A phenylalanine in a surface loop is the landmark of this site on an SgcJ/EcaC family oxidoreductase from Acinetobacter. The binder is a 113-residue nanobody, and both chains are numbered sequentially, without an antibody scheme. All structures and outcomes here are computed predictions for the interface, not measurements.

Target: MAKATVPEQIPYLFQTAWNEHDIAGFASLFCKDASFVNRFGHYVKGIKEIVALHRPIHETIYRDSTLQNEIIELSPITDEVVIIHFWSRLTAGLAHPAGVHQVDTLILAVLCKQNGSWLIRALENVTLTNPRTGEAILRDN

Starting nanobody: QVQLQESGGGLVQAGGSLRLSCAASGNTYFLNLMGWYRQAPGKEREFVAAIYSNGDTYYADSVKGRFTISRDNAKNTVYLQMNSLKPEDTAVYYCASLEFNYWGQGTQVTVSS

A model of the two together, with the target as the first chain:
């Protein structure tokens, strides 16, 4: 499994594991006790719970989905702790009941270095939303 | 936390009807996109129908015109009205909160020829 030797690799390894629907590869990106908040505000902690949150959607509504990620900013805190912000575009495919559509989110991740590799210690995902309607929107419009 | 409990399955002759119910309890935040999947022995689980909290509905091509999904948000209950049943509709039917990975235990539907 690919490991991040620099923190900037994390958004693209995340994207690759998602797009290959490789749950083991996806789980390997996280610290043992990582916290994860999905775009709906559902909080889980630990790799078991992160896998439980993701495996079924990769078998059903998102089994043909893709992510396209774009780094906004990398903010070093210490030599072993980095904050990264990145855009994430989810494209749902025909497996989703609503058909093909896109969702844009902004991800904050706290990254920690362990044994020469960078891992996700905490991740929080926010849907881009029209403040007047509450509806999801795309960032480039 | 959400629990989903299906009911209404059973044995029915081809051409008949059944109405499945899915009663949800717990935090209603997790009950936005609700749906039904089914699984026949030896086959992969397949999508049947889904409904958003705003009432928008979606159906698999194999059930369009025969099945109707509906919901009662006050009772936190989702329904699947199944008409003109065929032997190929035989399966275990699962209710799900599709965005949050909550699944019921399933209810058996058997359609005899």

That landmark, target Phe40, lies in a stretch running from Asn38 to His42. The site also includes helical residues Ala52, Leu53, Pro56 and Ile57, and loops carrying Thr60 to Tyr62 and His96 to Ala98. Initially, the nanobody's CDR1 and CDR3 meet Phe40, CDR3 also reaches the helix and Ile61, CDR2 covers Pro97 and Ala98, and the framework touches Thr60 and Pro97. Each variant is built on, and compared with, the best design so far.

## Variant 1

Summary for Y29R+Y52I: a predicted setback. In CDR1, Tyr29 hydrogen-bonds to the backbone of target Phe40, while Tyr52 in CDR2 only grazes target His96 and Ala98. With both rings replaced, the nanobody cannot be placed reliably, and neither substitution can be singled out.

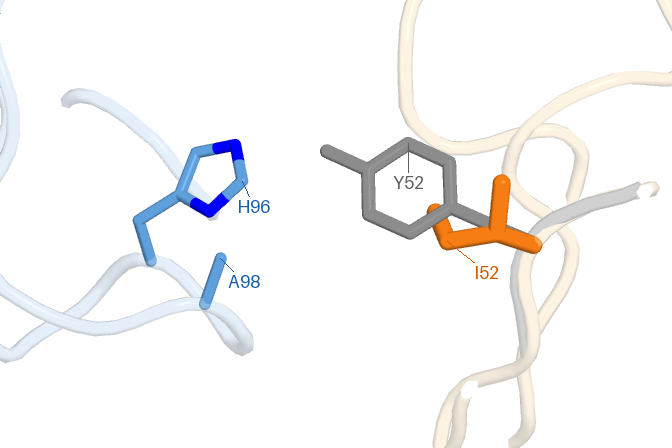
Y52I near target His96 and Ala98, overlaid on the earlier pose, with the old side chain gray, the new one orange and target residues blue. Only one of the repeated predictions is pictured each time, with dashes for its possible hydrogen bonds; the text counts only contacts that most of the models share.

## Variant 2

As a result of F100N+Y102F, considerable predicted affinity is gained. In CDR3, Phe100 only rests against target Phe40; Asn100 keeps that contact and adds hydrogen bonds to target Asn38 and His42. Phe102 settles against His42, which Tyr102 merely brushed, and binder Phe30 reaches target Gly41. An amide plausibly suits this polar edge, although the two effects are not separated. Both substitutions are carried forward.

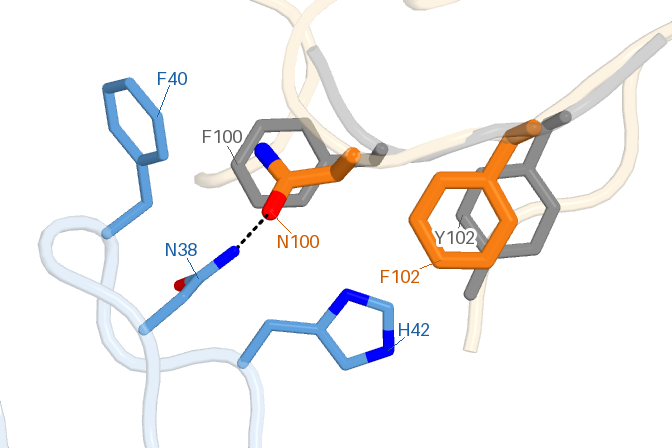
F100N+Y102F with target Asn38, Phe40 and His42.

## Variant 3

Variant Y58D is annotated as strongly affinity-lowering in the prediction. Tyr58 in CDR2 lies against target Pro97 and Ala98, and the aspartate yields no dependable pose. Aromatic rings stack well on proline, so a short, charged side chain is probably a poor cover for this nonpolar patch.

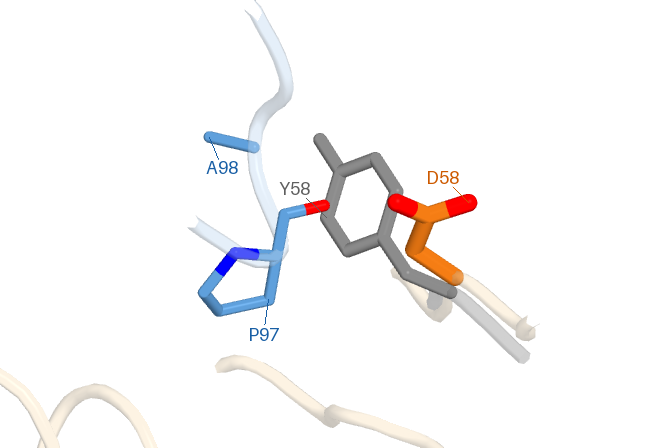
Y58D with target Pro97 and Ala98.

## Variant 4

Summary for A50M+E99M: a large predicted setback. Ala50 in CDR2 touches target Pro97, and Glu99 in CDR3 touches target Phe40. The double methionine variant has no trustworthy placement. Crowding at position 50 or loss of the charge at 99 could be responsible.

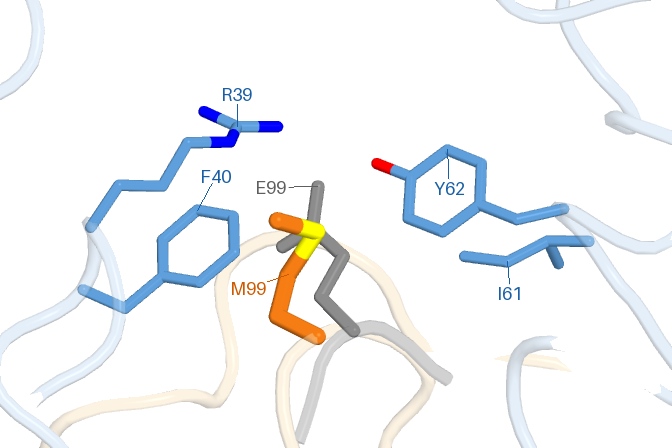
E99M overlaid on the earlier pose, with target Arg39, Phe40, Ile61 and Tyr62.

## Variant 5

As a result of E99A, much predicted affinity is lost. Shortening Glu99, which lies against target Phe40, is enough to leave the pose unresolved. With target Arg39 next to that phenylalanine, the missing negative charge may matter as well as the missing bulk.

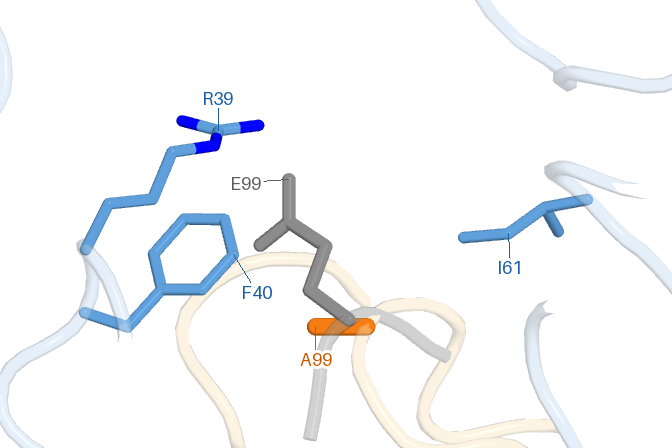
E99A with target Arg39, Phe40 and Ile61.

## Variant 6

Variant Y58G is annotated as sharply lowering computed affinity. Where the tyrosine covers target Pro97 and Ala98, glycine hardly reaches Pro97. Since no charge is introduced this time, loss of the ring itself appears costly.

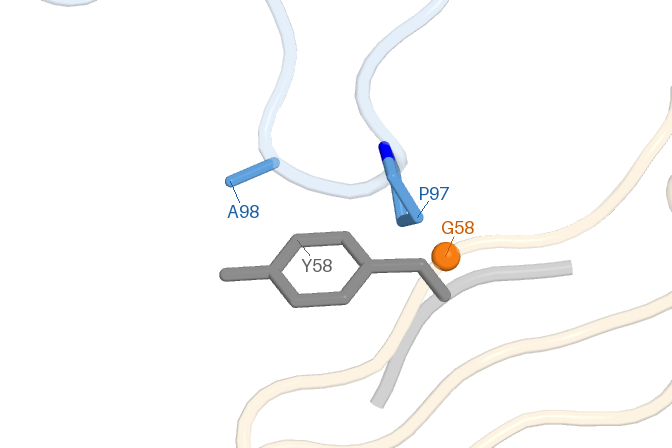
Y58G with target Pro97 and Ala98.

## Variant 7

Summary for F30I+N101Y: a setback in the model. Ile30 in CDR1 retains the phenylalanine's contacts with target Gly41 and His42 and adds Phe40. In CDR3, Tyr101 still meets target Pro56 but lacks the hydrogen bond from Asn101 to the target Ala52 backbone. Binder Glu99 gains a salt bridge to target Arg39, yet framework Tyr37 leaves target Thr60. A bulky ring may fit poorly against the helix, though that effect is not isolated.

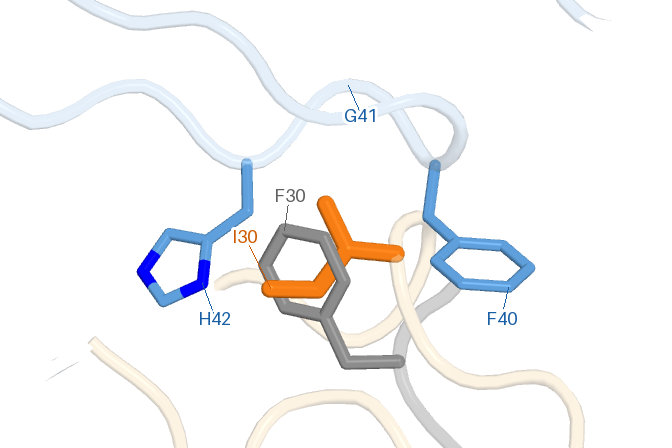
F30I with target Phe40, Gly41 and His42.

## Variant 8

As a result of E99D+F102K, modelled affinity is lost. The pose shifts: Asp99 leaves target Phe40 and only skims Pro56 and Ile57, while Lys102 has no stable contact to replace the ring on target His42. CDR1 makes new contacts, but binder Asn100 loses its hydrogen bond to target Asn38. Either substitution could drive the rearrangement.

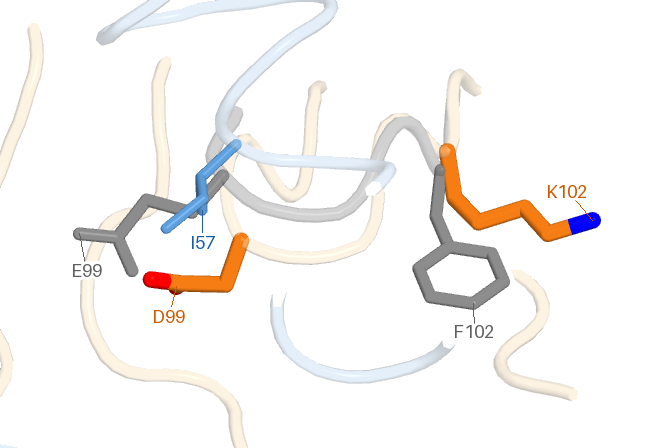
E99D+F102K near target Ile57, with the old binder overlaid on the new pose.

## Variant 9

Variant E99N is annotated as markedly affinity-lowering by prediction. Asn99 stays against target Phe40 and adds a hydrogen bond to Tyr62. However, binder Asn100 loses its bond to target Asn38, and binder Tyr37 loses target Thr60. A neutral amide seems unable to stand in for the acid.

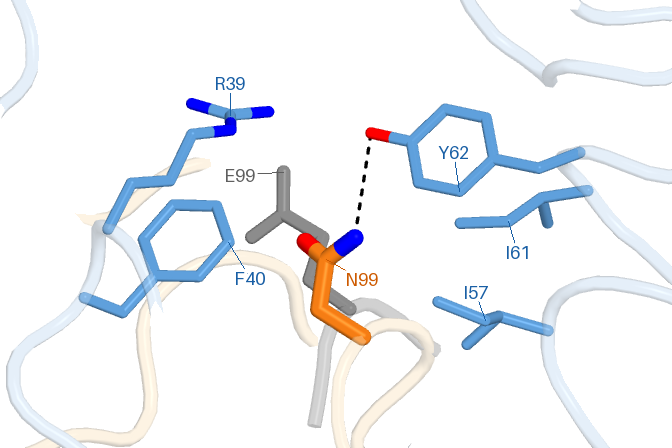
E99N with target Arg39, Phe40, Ile57, Ile61 and Tyr62.

## Variant 10

Summary for N101G: a large predicted improvement. Asn101 hydrogen-bonds to the target Ala52 backbone and touches Pro56, whereas Gly101 makes only glancing contact with the helix. The contacts do not explain the gain; glycine may relieve crowding or let CDR3 bend more favorably. N101G is carried forward.

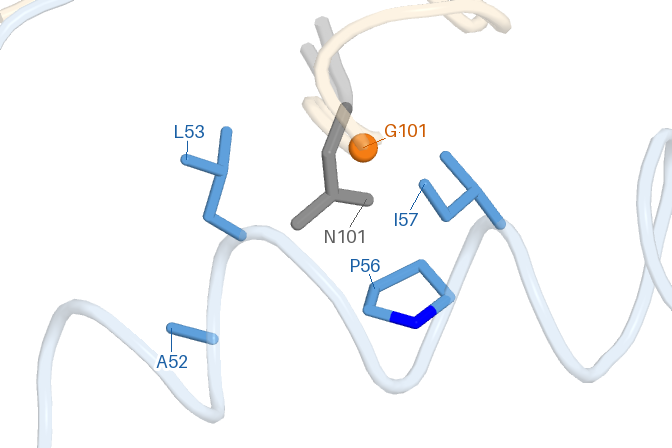
N101G with target Ala52, Leu53, Pro56 and Ile57.

## Variant 11

As a result of L33I, substantial predicted affinity is lost. Leu33 in CDR1 lightly touches target His96 and Pro97, and Ile33 grazes only Pro97. Binder Glu99 actually gains contacts, including a salt bridge to target Arg39, so the contacts leave this result unexplained. Branching nearer the backbone may disturb the nanobody's own packing.

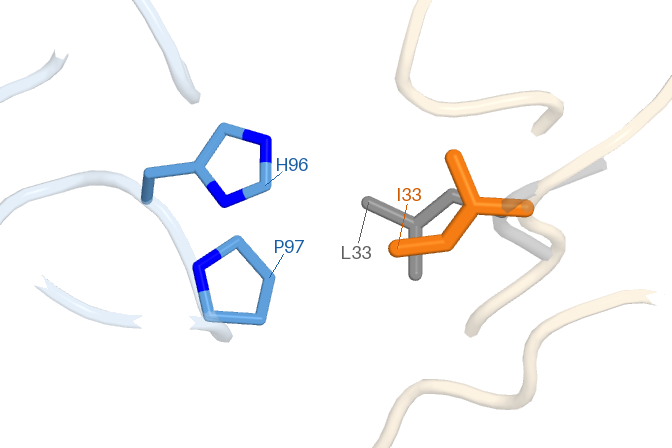
L33I with target His96 and Pro97.

## Variant 12

Variant F30N is annotated as affinity-enhancing in the model. Phe30 at this stage leans on target Phe40 and His42. Asn30 stays against Phe40 and hydrogen-bonds to its backbone, while binder Tyr29 gains hydrogen bonds to target Gly41 and His42. The smaller, polar residue apparently lets CDR1 pair with the target's exposed backbone. F30N is carried forward.

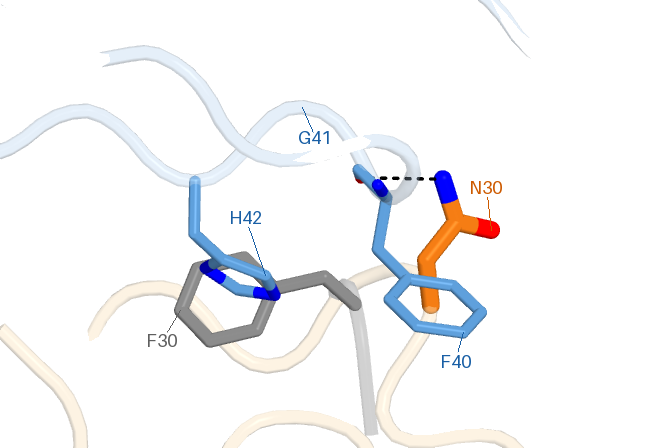
F30N with target Phe40, Gly41 and His42.

## Variant 13

Summary for Y58F+F102I: a computed setback. Phe58 preserves the tyrosine's contacts with target Pro97 and Ala98. Ile102, however, keeps no steady hold where Phe102 lies against target His42 and Leu53. This points toward the lost ring at 102, although a role for the Tyr58 hydroxyl is not excluded.

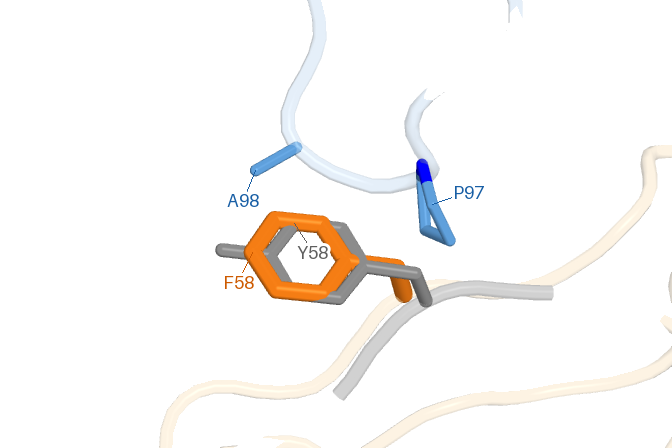
Y58F with target Pro97 and Ala98.

## Variant 14

As a result of Y58V+N100T, a great deal of predicted affinity is lost. Val58 reaches target Pro97 but no longer Ala98. Thr100 touches target Phe40 and His42 without the asparagine's hydrogen bond to Asn38. Both replacements are shorter and branched, and either may fall short of its partner.

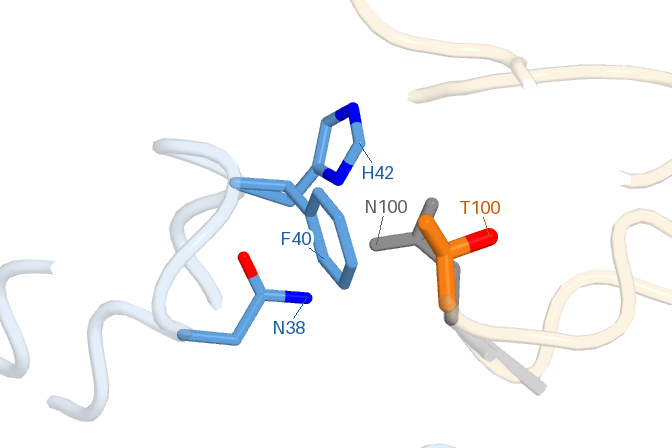
N100T with target Asn38, Phe40 and His42.

## Variant 15

Variant E99D is annotated as roughly preserving predicted affinity. In the best design so far, Glu99 forms a salt bridge with target Arg39, hydrogen-bonds to His96 and touches Phe40, Ile61 and Tyr62. Asp99 retains only the Phe40 and Tyr62 contacts. Its tolerance, unlike that of alanine or asparagine in an earlier background, suggests that negative charge matters more than a particular bond. Glu99 is retained.

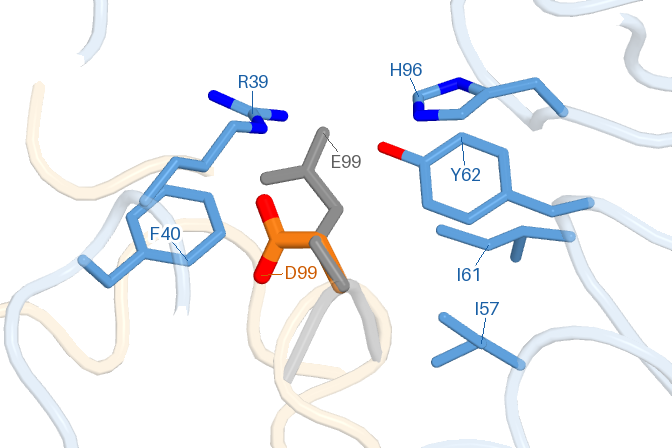
E99D with target Arg39, Phe40, Ile57, Ile61, Tyr62 and His96.

## Variant 16

Summary for L33V+E99K: a major predicted setback. Leu33 now rests on target Pro97 and Glu99 pairs with target Arg39, but the variant has no credible pose. Lysine would be expected to repel the arginine, and valine repeats the branching of Ile33, so both may contribute.

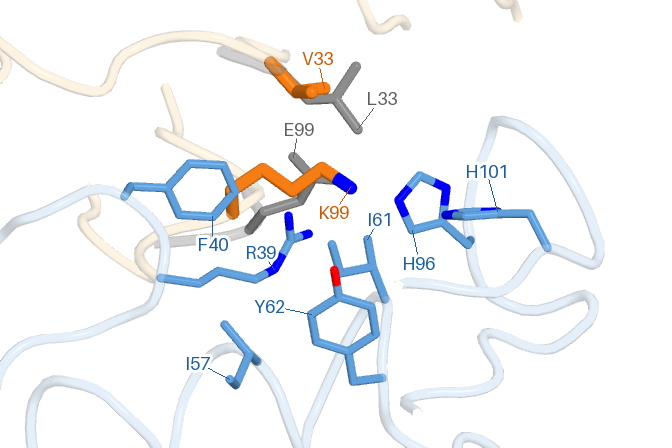
L33V+E99K overlaid on the earlier pose, with target residues including Arg39, Phe40, Tyr62 and His96.

## Variant 17

As a result of N100M+G101A, modelled affinity drops steeply. Met100 touches target Phe40 and His42 but loses the hydrogen bond to Asn38. Ala101 presses against target Pro56, which glycine only skims, and binder Tyr29 loses its hold on target His42. The missing amide and the added methyl are both plausible causes.

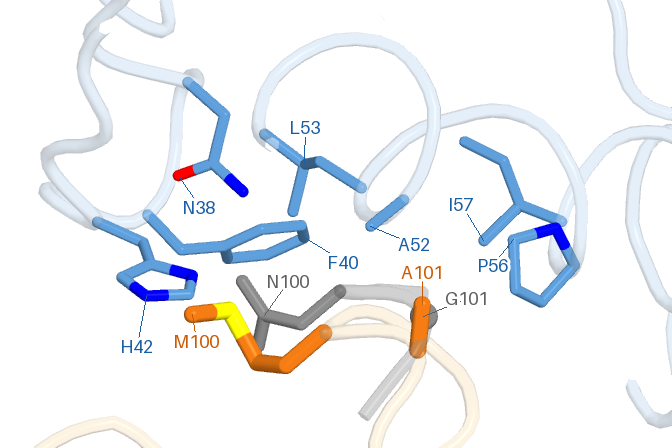
N100M+G101A with target Asn38, Phe40, His42 and helical residues including Pro56.

## Variant 18

Variant N100R is annotated as strongly affinity-lowering in the calculation. Arg100 lies against target His42, giving up both the Asn38 hydrogen bond and the Phe40 contact. Binder Tyr29 and Asn30 also lose contacts along this stretch. The long, charged side chain probably cannot fit where a compact amide does.

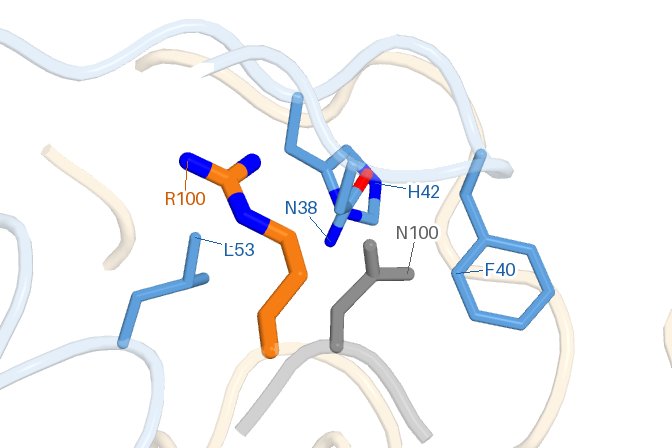
N100R with target Asn38, Phe40, His42 and Leu53.

## The resulting design

The best design overall carries F30N+F100N+N101G+Y102F. It has a confidently modelled interface and is predicted to bind far better than the starting nanobody.

Final nanobody: QVQLQESGGGLVQAGGSLRLSCAASGNTYNLNLMGWYRQAPGKEREFVAAIYSNGDTYYADSVKGRFTISRDNAKNTVYLQMNSLKPEDTAVYYCASLENGFWGQGTQVTVSS

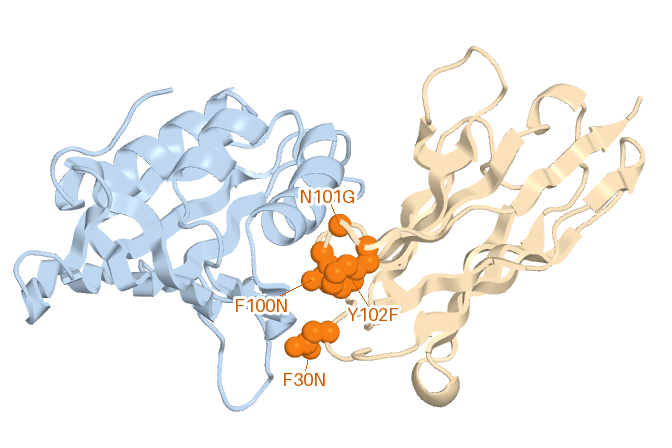
The final complex, with the target pale blue, the binder pale orange and side chains that differ from the start as orange spheres.

Around target Phe40, the predictions favor hydrogen bonding alongside packing: binder Tyr29 and Asn30 engage the target backbone, and Asn100 reaches target Asn38. They favor an acid at binder position 99 near target Arg39, glycine at 101 facing the helix, and phenylalanine at 102 against target His42 and Leu53.

At target Pro97 and Ala98, they favor an aromatic ring at binder position 58, preferably tyrosine, with leucine at 33. Binder Tyr37, Phe47, Leu98 and Trp103 add packing around target Thr60, Ile61 and Pro97, but are untested.

The predictions argue against neutral or positive residues at 99, long side chains at 100, small residues at 58 and beta-branching at 33. Side chains at 101 and nonaromatic residues at 102 also look unfavorable, although much of that evidence comes from paired substitutions.